A binder for the DUF2187 domain-containing protein from Bacillus faces a surface of mixed chemistry. Hydrophobic and charged side chains share its strands, beside a short, largely polar helix. Covering the greasy parts releases water, but every polar group buried along with them needs a new partner.

Target sequence: MLDDVVQFCYRKNPSIVLTGYVVSVLENTVIVDISNMQHSLDKDIAIRQVVRHGKYTKVSNEKMKQEEQMCTFSM

The binder is an antibody Fv, with residues numbered sequentially along each chain.

Starting design: VH: QVQLQQSGPRLVRPSQTLSLTCAISGDSITDNVSGWSWIRQSPSRGLEWLGRTHYILSWHNYYAVSVKSRITVNPDTSRNQFTLQLNSVTPEDTALYYCARLSFRNSAGPSTDYWGQGTLVTVSS VL: QSALTQPASVSGSPGQSITISCTGTSSNIGYSDYVSWYQQHPDKAPKVLLYDVSKRASGVSSRFSGSKSGNTASLTISGLQAEDQADYHCSSMASNGEWVFGGGTKLTVL

Co-folded model of the target and the binder:
Amino acid sequence: MLDDVVQFCYRKNPSIVLTGYVVSVLENTVIVDISNMQHSLDKDIAIRQVVRHGKYTKVSNEKMKQEEQMCTFSM
Amino acid sequence: QVQLQQSGPRLVRPSQTLSLTCAISGDSITDNVSGWSWIRQSPSRGLEWLGRTHYILSWHNYYAVSVKSRITVNPDTSRNQFTLQLNSVTPEDTALYYCARLSFRNSAGPSTDYWGQGTLVTVSS
Amino acid sequence: QSALTQPASVSGSPGQSITISCTGTSSNIGYSDYVSWYQQHPDKAPKVLLYDVSKRASGVSSRFSGSKSGNTASLTISGLQAEDQADYHCSSMASNGEWVFGGGTKLTVL
């Protein structure tokens, strides 16, 4: 869990998929740092994101399969 | 234990391409919590971060604005190594070049926790 | 010129404490707590001392401590020893995703 790289939907714009590494694990959430794992970083997006358990996917060497679908259609 | 071993020519003529190689042992170049950087050091500018390559589902490159038009950092997964290419060099590119690991592990990072031995590259006619 | 400003040199006697400053802007030191410090002995590669402003890297003595206020980070070395004579560099992640360094500080132990 700590040091895992995860992907998740940005809460303020769910069409944006963010990638980052877990810096803290809390009872109901993780804190994810996204600052060094984006192609570019919008200044309005906080570099630390709070993400509820169940709302992020651990990155593996496998191709990202459904993050775009989850973000687009979960609305 | 992670070790970075550098190789490459030490003398480059102006306008040519500076090329250096960094071989990694004790870690995988595709580890998602590791970025692989080039940093140089000169008396006039001190330490200067040039860029890095980083594997997260695919390869991502990040370059300092000052060299972005001339730099390429290429990973080679099969040899567990990465290269620096710096095009169109001038004497201002004379420096001690380091490859290094940028670690995002909570026990070390983010910080540059392993460095190669350094390669002094002279750009001169 | 370096993005972060450090004094060119500092000195101290064995047993004393010294502090090295590293001043940037709201776009780097003031942007995040991703501030690290490196020790470099002559003819050697830098070695990480601190990360996240104040956290010590593995094997680093508790004599090394760090802090940050506003746009200035500080490295403090207590109980100064002869082996601490080296160059010290600060580094910070900038808001544009680049890593920037200070110009370095030469510490002399008298």
């Amino acid at each position: 869990m700590l040091d895992d790289v995860v992907q998740f939907c940005y809460r303020k714009n769910p069409s944006i998929v963010l990638t980052g590494y877990v810096v803290s694990v809390l009872e109901n959430t993780v804190i994810v740092d996204i600052s060094n794992m984006q192609h570019s970083l919008d200044k309005d997006i906080a570099i630390r994101q709070v993400v509820r358990h169940g709302k992020y996917t651990k990155v593996s060497n496998e191709k990202m399969k459904q993050e775009e679908q989850m973000c687009t259609f979960s609305m | 234990q992670v070790q970075l071993q550098q190789s490459g020519p030490r003398l480059v003529r102006p306008s040519q391409t500076l090329s250096l190689t960094c071989a990694i042992s004790g870690d995988s170049i595709t580890d998602n919590v590791s970025g692989w950087s080039w940093i140089r050091q000169s008396p006039s500018r001190g330490l200067e971060w040039l860029g890095r390559t980083h594997y997260i589902l695919s390869w991502h490159n990040y370059y300092a604005v000052s060299v972005k038009s001339r730099i390429t950092v290429n990973p080679d997964t099969s040899r567990n190594q990465f290269t620096l290419q710096l095009n169109s060099v001038t004497p201002e590119d004379t420096a001690l070049y380091y490859c290094a690991r940028l670690s995002f592990r909570n026990s070390a990072g983010p910080s540059t926790d392993y460095w190669g031995q350094g390669t002094l590259v002279t750009v001169s006619s | 010129q370096s993005a972060l400003t450090q004094p060119a040199s500092v000195s101290g006697s064995p047993g004393q404490s010294i502090t090295i400053s590293c001043t940037g802007t709201s776009s780097n030191i003031g942007y995040s707590d991703y501030v690290s410090w490196y020790q470099q002995h002559p003819d050697k590669a830098p070695k990480v001392l601190l990360y996240d402003v104040s956290k010590r890297a593995s094997g680093v003595s508790s004599r090394f401590s760090g802090s940050k206020s506003g746009n200035t980070a500080s490295l403090t070395i207590s109980g100064l020893q002869a082996e601490d004579q080296a160059d010290y560099h600060c580094s910070s992640m900038a808001s544009n995703g680049e890593w920037v360094f200070g110009g370095g500080t030469k510490l002399t132990v008298l």

All structures and binding effects here are computed predictions, with no experimental measurement behind them. Each candidate is built from, and compared with, the best design so far, called the baseline.

## Candidate 1

Problem: Heavy-chain N106, in CDR-H3, hydrogen-bonds to target D3 and the backbone of V22, and rests against V23. What does N106D do?

Solution: It is predicted to impair binding, and no reliable pose emerges. Aspartate keeps the shape of asparagine but cannot donate side-chain hydrogen bonds, and its negative charge probably repels target D3.

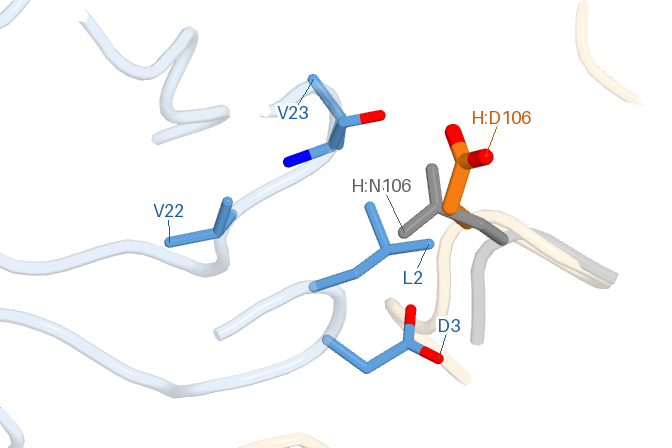
Heavy-chain N106D near target D3, V22 and V23, with the old side chain gray, the new one orange and target residues blue. Throughout, dashed lines are the polar contacts of just the one model drawn; the text follows the consensus of the predictions, so the two can differ.

## Candidate 2

Problem: In CDR-H1, heavy-chain V33 lies against target D3. How does V33P fare?

Solution: The candidate scores below the baseline, and its placement is uncertain. Proline restricts the backbone and removes an amide hydrogen, which may distort the loop.

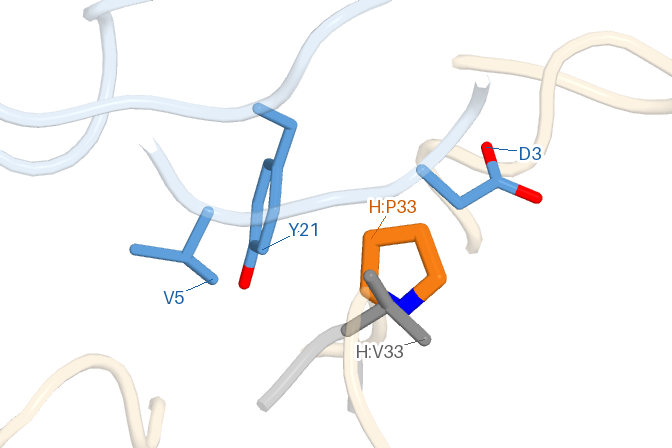
Heavy-chain V33P beside target D3, V5 and Y21.

## Candidate 3

Problem: Heavy-chain L57, in CDR-H2, makes a hydrophobic contact with target V59. What follows from L57Y?

Solution: Predicted binding weakens. There is no dependable pose to inspect, but a longer, rigid ring with a polar tip may fit against valine less well than leucine does.

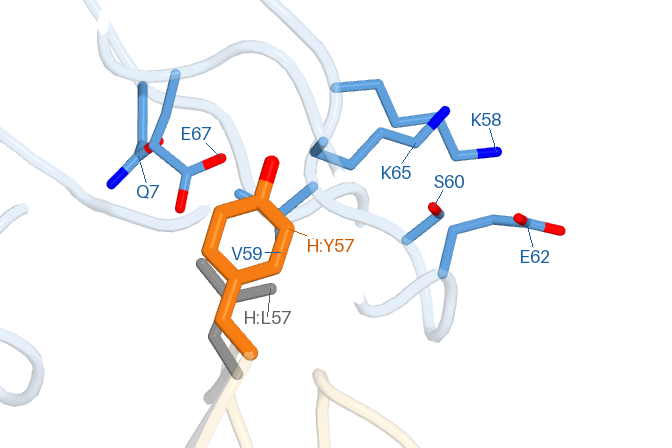
Heavy-chain L57Y with target Q7, K58, V59 and S60.

## Candidate 4

Problem: Light-chain W99, in CDR-L3, hydrogen-bonds to target N36. What happens with W99S?

Solution: This substitution is predicted to impair binding and leaves the complex poorly defined. Serine can form hydrogen bonds too, but it probably lacks the reach and bulk to replace an indole.

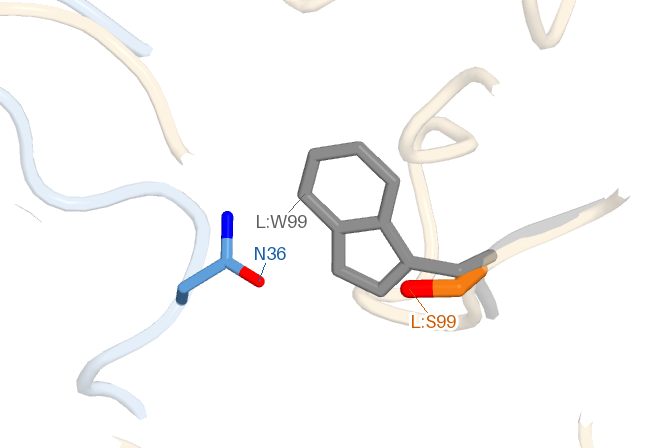
Light-chain W99S, overlaid on the baseline pose, beside target N36.

## Candidate 5

Problem: Light-chain Y34, in CDR-L1, both touches and hydrogen-bonds to target D33 and R48. What is the effect of Y34F, which removes only the hydroxyl?

Solution: It scores below the baseline, without a trustworthy pose. Because the ring remains, the likely cause is the loss of the hydroxyl, which can donate a hydrogen bond to aspartate while accepting one from arginine.

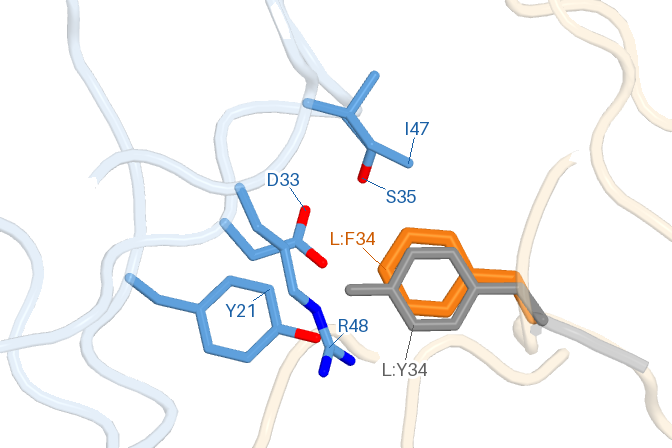
Light-chain Y34F with target D33, I47 and R48.

## Candidate 6

Problem: Heavy-chain F104, in CDR-H3, nestles against target Y21, N36 and M37. How does F104I compare?

Solution: Isoleucine is predicted to impair binding, and the new contacts are uncertain. Though hydrophobic, its branched side chain presumably cannot reproduce the broad, flat face of a ring.

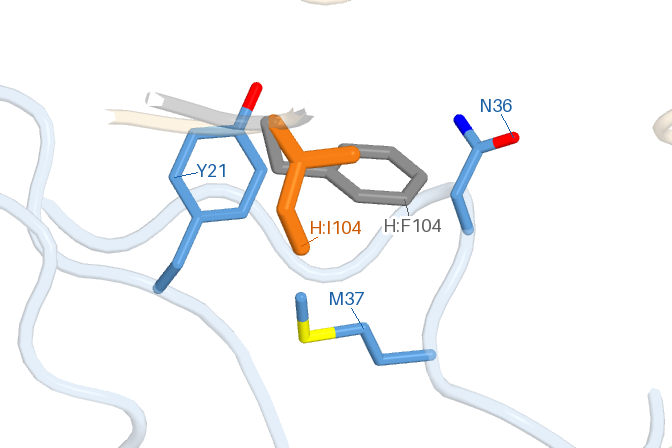
Heavy-chain F104I, overlaid on the baseline pose, among target Y21, N36 and M37.

## Candidate 7

Problem: Light-chain Y34D puts a carboxylate where tyrosine bonds to target D33 and R48. What is the result?

Solution: The candidate scores below the baseline and cannot be placed with confidence. Aspartate could in principle pair with target R48, but it is short, has no ring and may be repelled by target D33.

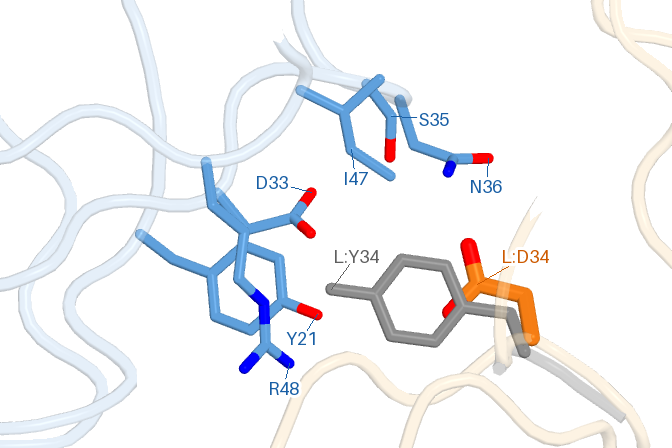
Light-chain Y34D, superimposed on the baseline pose, near target D33 and R48.

## Candidate 8

Problem: In CDR-H2, heavy-chain Y55 contacts target N61, and heavy-chain I56 contacts target M37. What do Y55K and I56R do together?

Solution: The pair is predicted to impair binding, with no clear pose. Neither former partner offers a negative charge, so burying these cations may be costly. The effect cannot be assigned to either substitution alone.

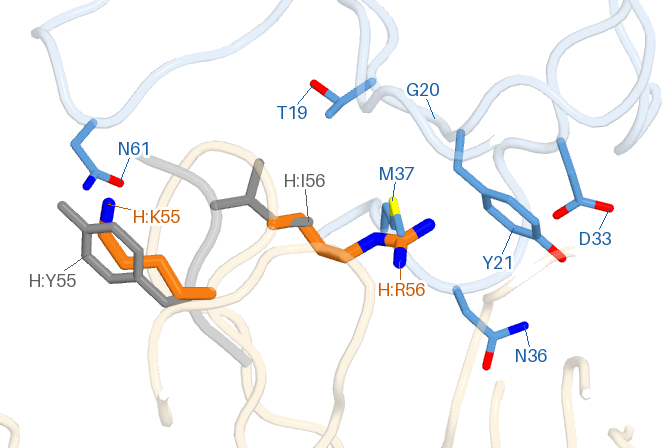
Heavy-chain Y55K and I56R, overlaid on the baseline pose, with target Y21, M37 and N61.

## Candidate 9

Problem: Heavy-chain H54, in CDR-H2, only grazes target N36 and M37. How does H54V score?

Solution: It falls below the baseline, and its binding geometry is unresolved. Such faint starting contacts do not explain the result.

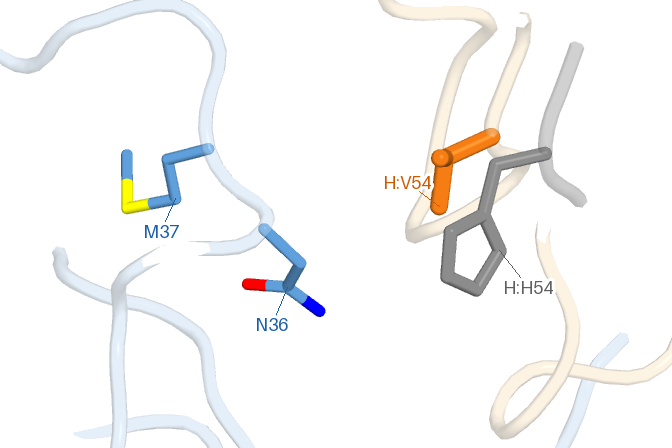
Heavy-chain H54V next to target N36 and M37.

## Candidate 10

Problem: Heavy-chain Y55 leans on target N61, while light-chain Y31, in CDR-L1, covers target I47. What comes of combining heavy-chain Y55G with light-chain Y31T?

Solution: Binding is predicted to suffer, and no convincing pose appears. Losing both rings probably costs packing surface, and glycine may loosen CDR-H2, though the share of each substitution is unknown.

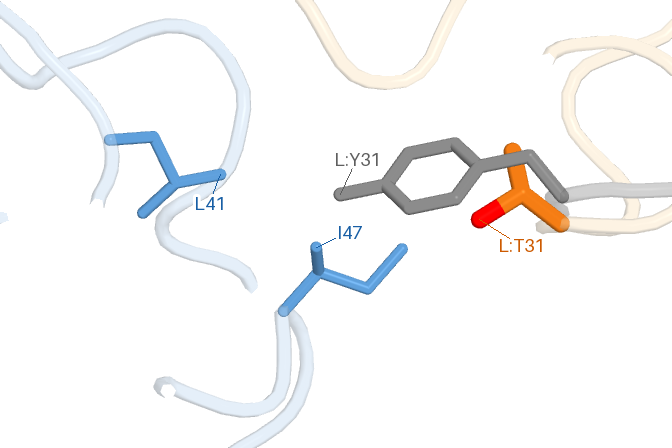
Light-chain Y31T, superimposed on the baseline pose, near target L41 and I47.

## Candidate 11

Problem: Heavy-chain N32, in CDR-H1, sits against target V5. What does N32L do?

Solution: It is predicted to improve binding. Leucine keeps the contact with target V5 and also reaches V59. It is close to asparagine in size, and likely suits these valines because it has no polar amide to strip of water. N32L is carried forward into the baseline.

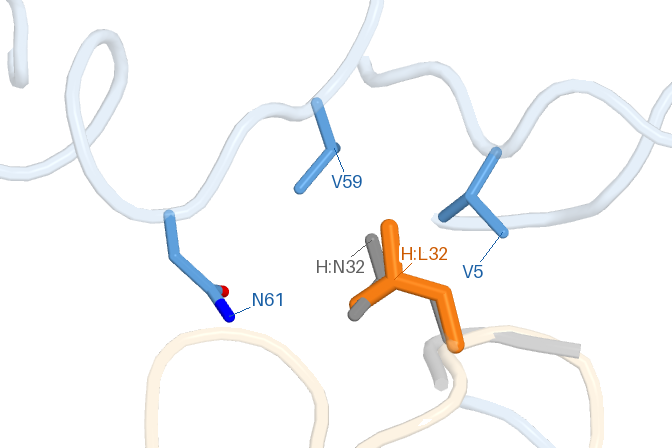
Heavy-chain N32L with target V5, V59 and N61.

## Candidate 12

Problem: Heavy-chain R105, in CDR-H3, brushes target D3. Light-chain Y34 bonds to target D33 and R48 and lies against both, as well as I47. How does heavy-chain R105H with light-chain Y34N fare?

Solution: The candidate scores far below the baseline and has no reliable pose. Asparagine probably cannot span the contacts of tyrosine, in keeping with the earlier substitutions there, but R105H may also contribute.

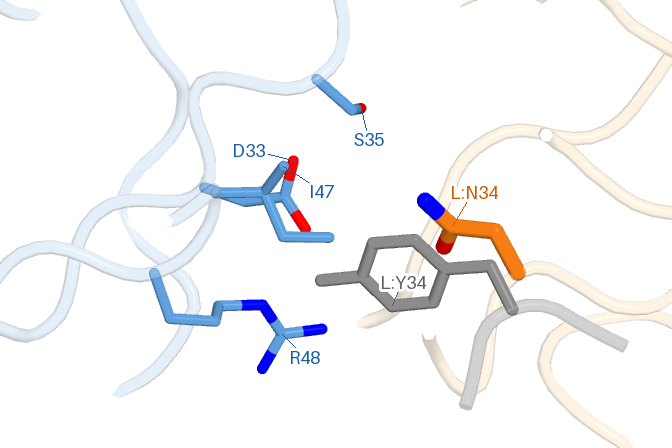
Light-chain Y34N among target D33, S35, I47 and R48.

## Candidate 13

Problem: Heavy-chain P110, in CDR-H3, scarcely reaches target Y21, and light-chain M93, in CDR-L3, rests on target S35. What follows from heavy-chain P110R with light-chain M93L?

Solution: Together they score above the baseline, and both are kept. The arginine forms a salt bridge with target D33, and the leucine meets target Q38.

The pose also shifts. Target Y21 gains hydrogen bonds with heavy-chain H54 and the backbone of heavy-chain L32, plus contact with heavy-chain V33. Meanwhile heavy-chain R52 loses a hydrogen bond to target N36, and heavy-chain H54 and I56 leave target M37. The charge pair is a plausible source of the gain, but it cannot be separated from M93L or the rearrangement.

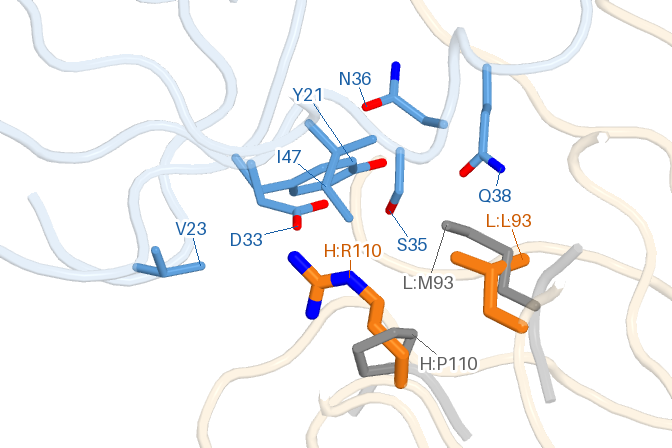
Heavy-chain P110R and light-chain M93L with target Y21, D33, S35 and Q38.

## Candidate 14

Problem: In the shifted pose, light-chain Y34 hydrogen-bonds to target D33 and R48 and presses against D33 and I47. What happens with Y34R?

Solution: It is predicted to impair binding severely, leaving the pose in doubt. Arginine might attract target D33, but would probably be repelled by target R48. With aspartate also disfavored, this spot seems to prefer a neutral group that can bond to both charges.

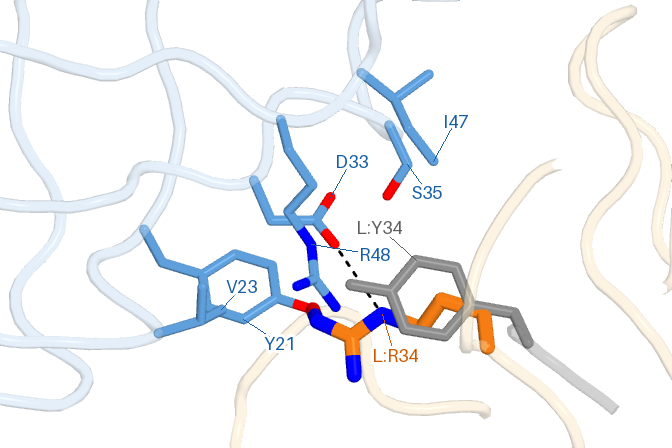
Light-chain Y34R near target D33, I47 and R48.

## Candidate 15

Problem: Heavy-chain V33 now lies against target Y21. What is the effect of V33H?

Solution: Predicted binding improves, and V33H joins the baseline. Histidine keeps the contact with target Y21, touches target D3 and hydrogen-bonds to its backbone. A side chain that both packs and donates a hydrogen bond probably suits this partly polar spot.

Elsewhere, heavy-chain I56 meets target N36, and the backbone of light-chain G97 bonds to target H39. Heavy-chain L32 loses contact with target S60, and heavy-chain N106 gives up its side-chain bonds to target D3 and V22. That loss suggests that N106D may suffer more from its charge than from missing bonds.

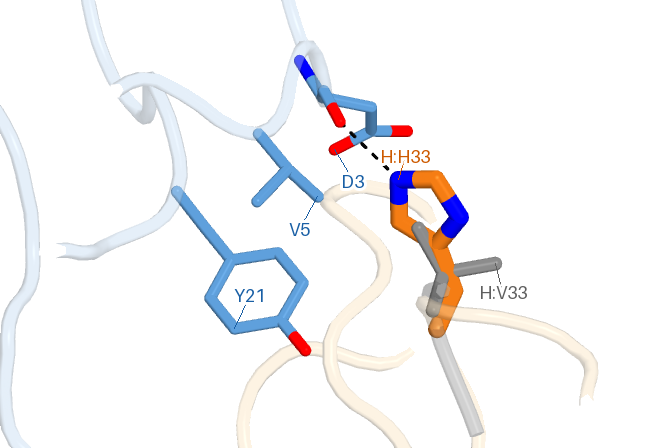
Heavy-chain V33H beside target D3, V5 and Y21.

## Candidate 16

Problem: Heavy-chain I56 now touches target Y21 and N36. How does I56L, which moves a methyl branch, compare?

Solution: It scores about level with the baseline, so isoleucine stays. Leucine contacts target V5, T19 and Y21, apparently trading one patch of packing for another of similar worth.

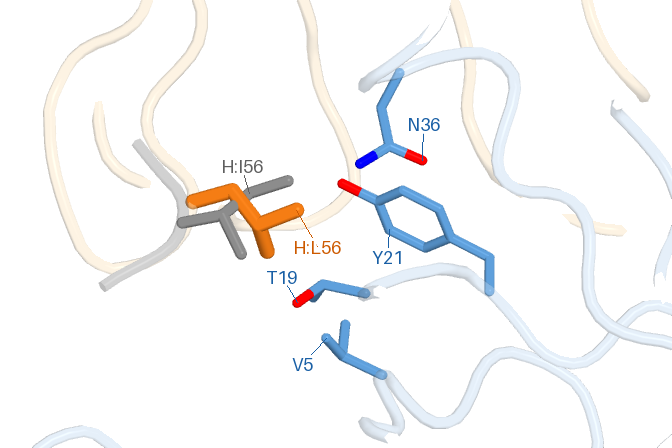
Heavy-chain I56L with target V5, T19, Y21 and N36.

## Candidate 17

Problem: The ring of heavy-chain F104 rests against target Y21 and N36. What does F104M do?

Solution: The candidate scores far below the baseline. Yet methionine touches the same residues and adds a backbone hydrogen bond to target N36. Heavy-chain I56 moves from target N36 to V5, and light-chain G97 loses its bond to target H39. These changes hardly explain so large a drop, but together with F104I the result suggests a need for a rigid aromatic face.

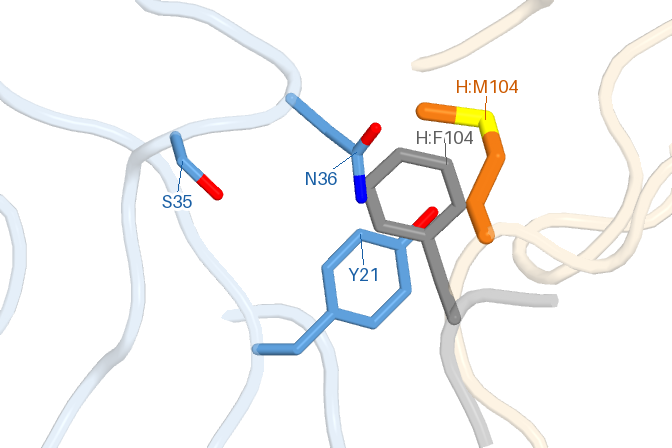
Heavy-chain F104M near target Y21, S35 and N36.

## Candidate 18

Problem: Heavy-chain H33 contacts target D3 and Y21 and bonds to the backbone of D3. What comes of H33R?

Solution: Predicted binding is essentially unchanged, and histidine is retained. Arginine makes the same contacts, which suggests that packing and hydrogen-bond donation matter more here than the particular side chain supplying them.

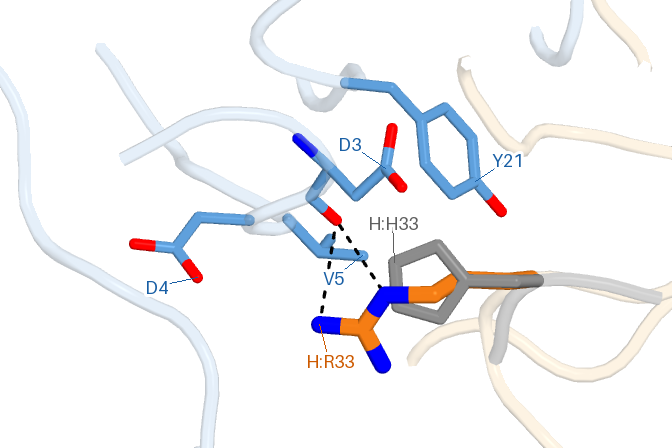
Heavy-chain H33R with target D3, D4, V5 and Y21.

## What the predictions favor

The best design overall is candidate 15, which carries heavy-chain N32L, V33H and P110R with light-chain M93L. It scores far above the starting design, and its interface is modelled with confidence.

Final design: VH: QVQLQQSGPRLVRPSQTLSLTCAISGDSITDLHSGWSWIRQSPSRGLEWLGRTHYILSWHNYYAVSVKSRITVNPDTSRNQFTLQLNSVTPEDTALYYCARLSFRNSAGRSTDYWGQGTLVTVSS VL: QSALTQPASVSGSPGQSITISCTGTSSNIGYSDYVSWYQQHPDKAPKVLLYDVSKRASGVSSRFSGSKSGNTASLTISGLQAEDQADYHCSSLASNGEWVFGGGTKLTVL

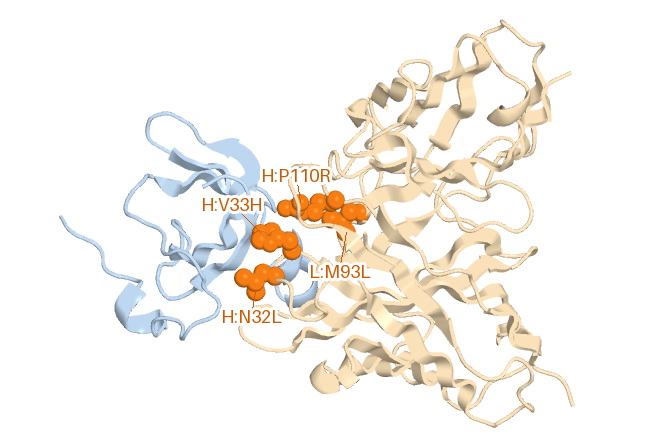
The whole final complex, with the target pale blue, the binder pale orange and side chains that differ from the start as orange spheres.

The predictions favor a binder that surrounds target Y21, using an aromatic ring at heavy-chain 104, histidine at heavy-chain 54 and isoleucine or leucine at heavy-chain 56. Heavy-chain 33 suits histidine or arginine, either of which touches that tyrosine while bonding to the backbone of target D3. Leucines at heavy-chain 32 and 57 cover the hydrophobic patch of target V5, V59 and M64.

At target D33 and R48, the preferred partner is tyrosine at light-chain 34, hydroxyl included. Arginine at heavy-chain 110, facing target D33, is favored in combination with leucine at light-chain 93, facing target Q38. Light-chain Y31 and the CDR-L3 backbone add hydrogen bonds to the target helix.

The predictions argue against an acid at heavy-chain 106, proline at heavy-chain 33, tyrosine at heavy-chain 57 and serine in place of light-chain W99. They also disfavor either charge at light-chain 34, and an aliphatic side chain in place of the ring of heavy-chain F104.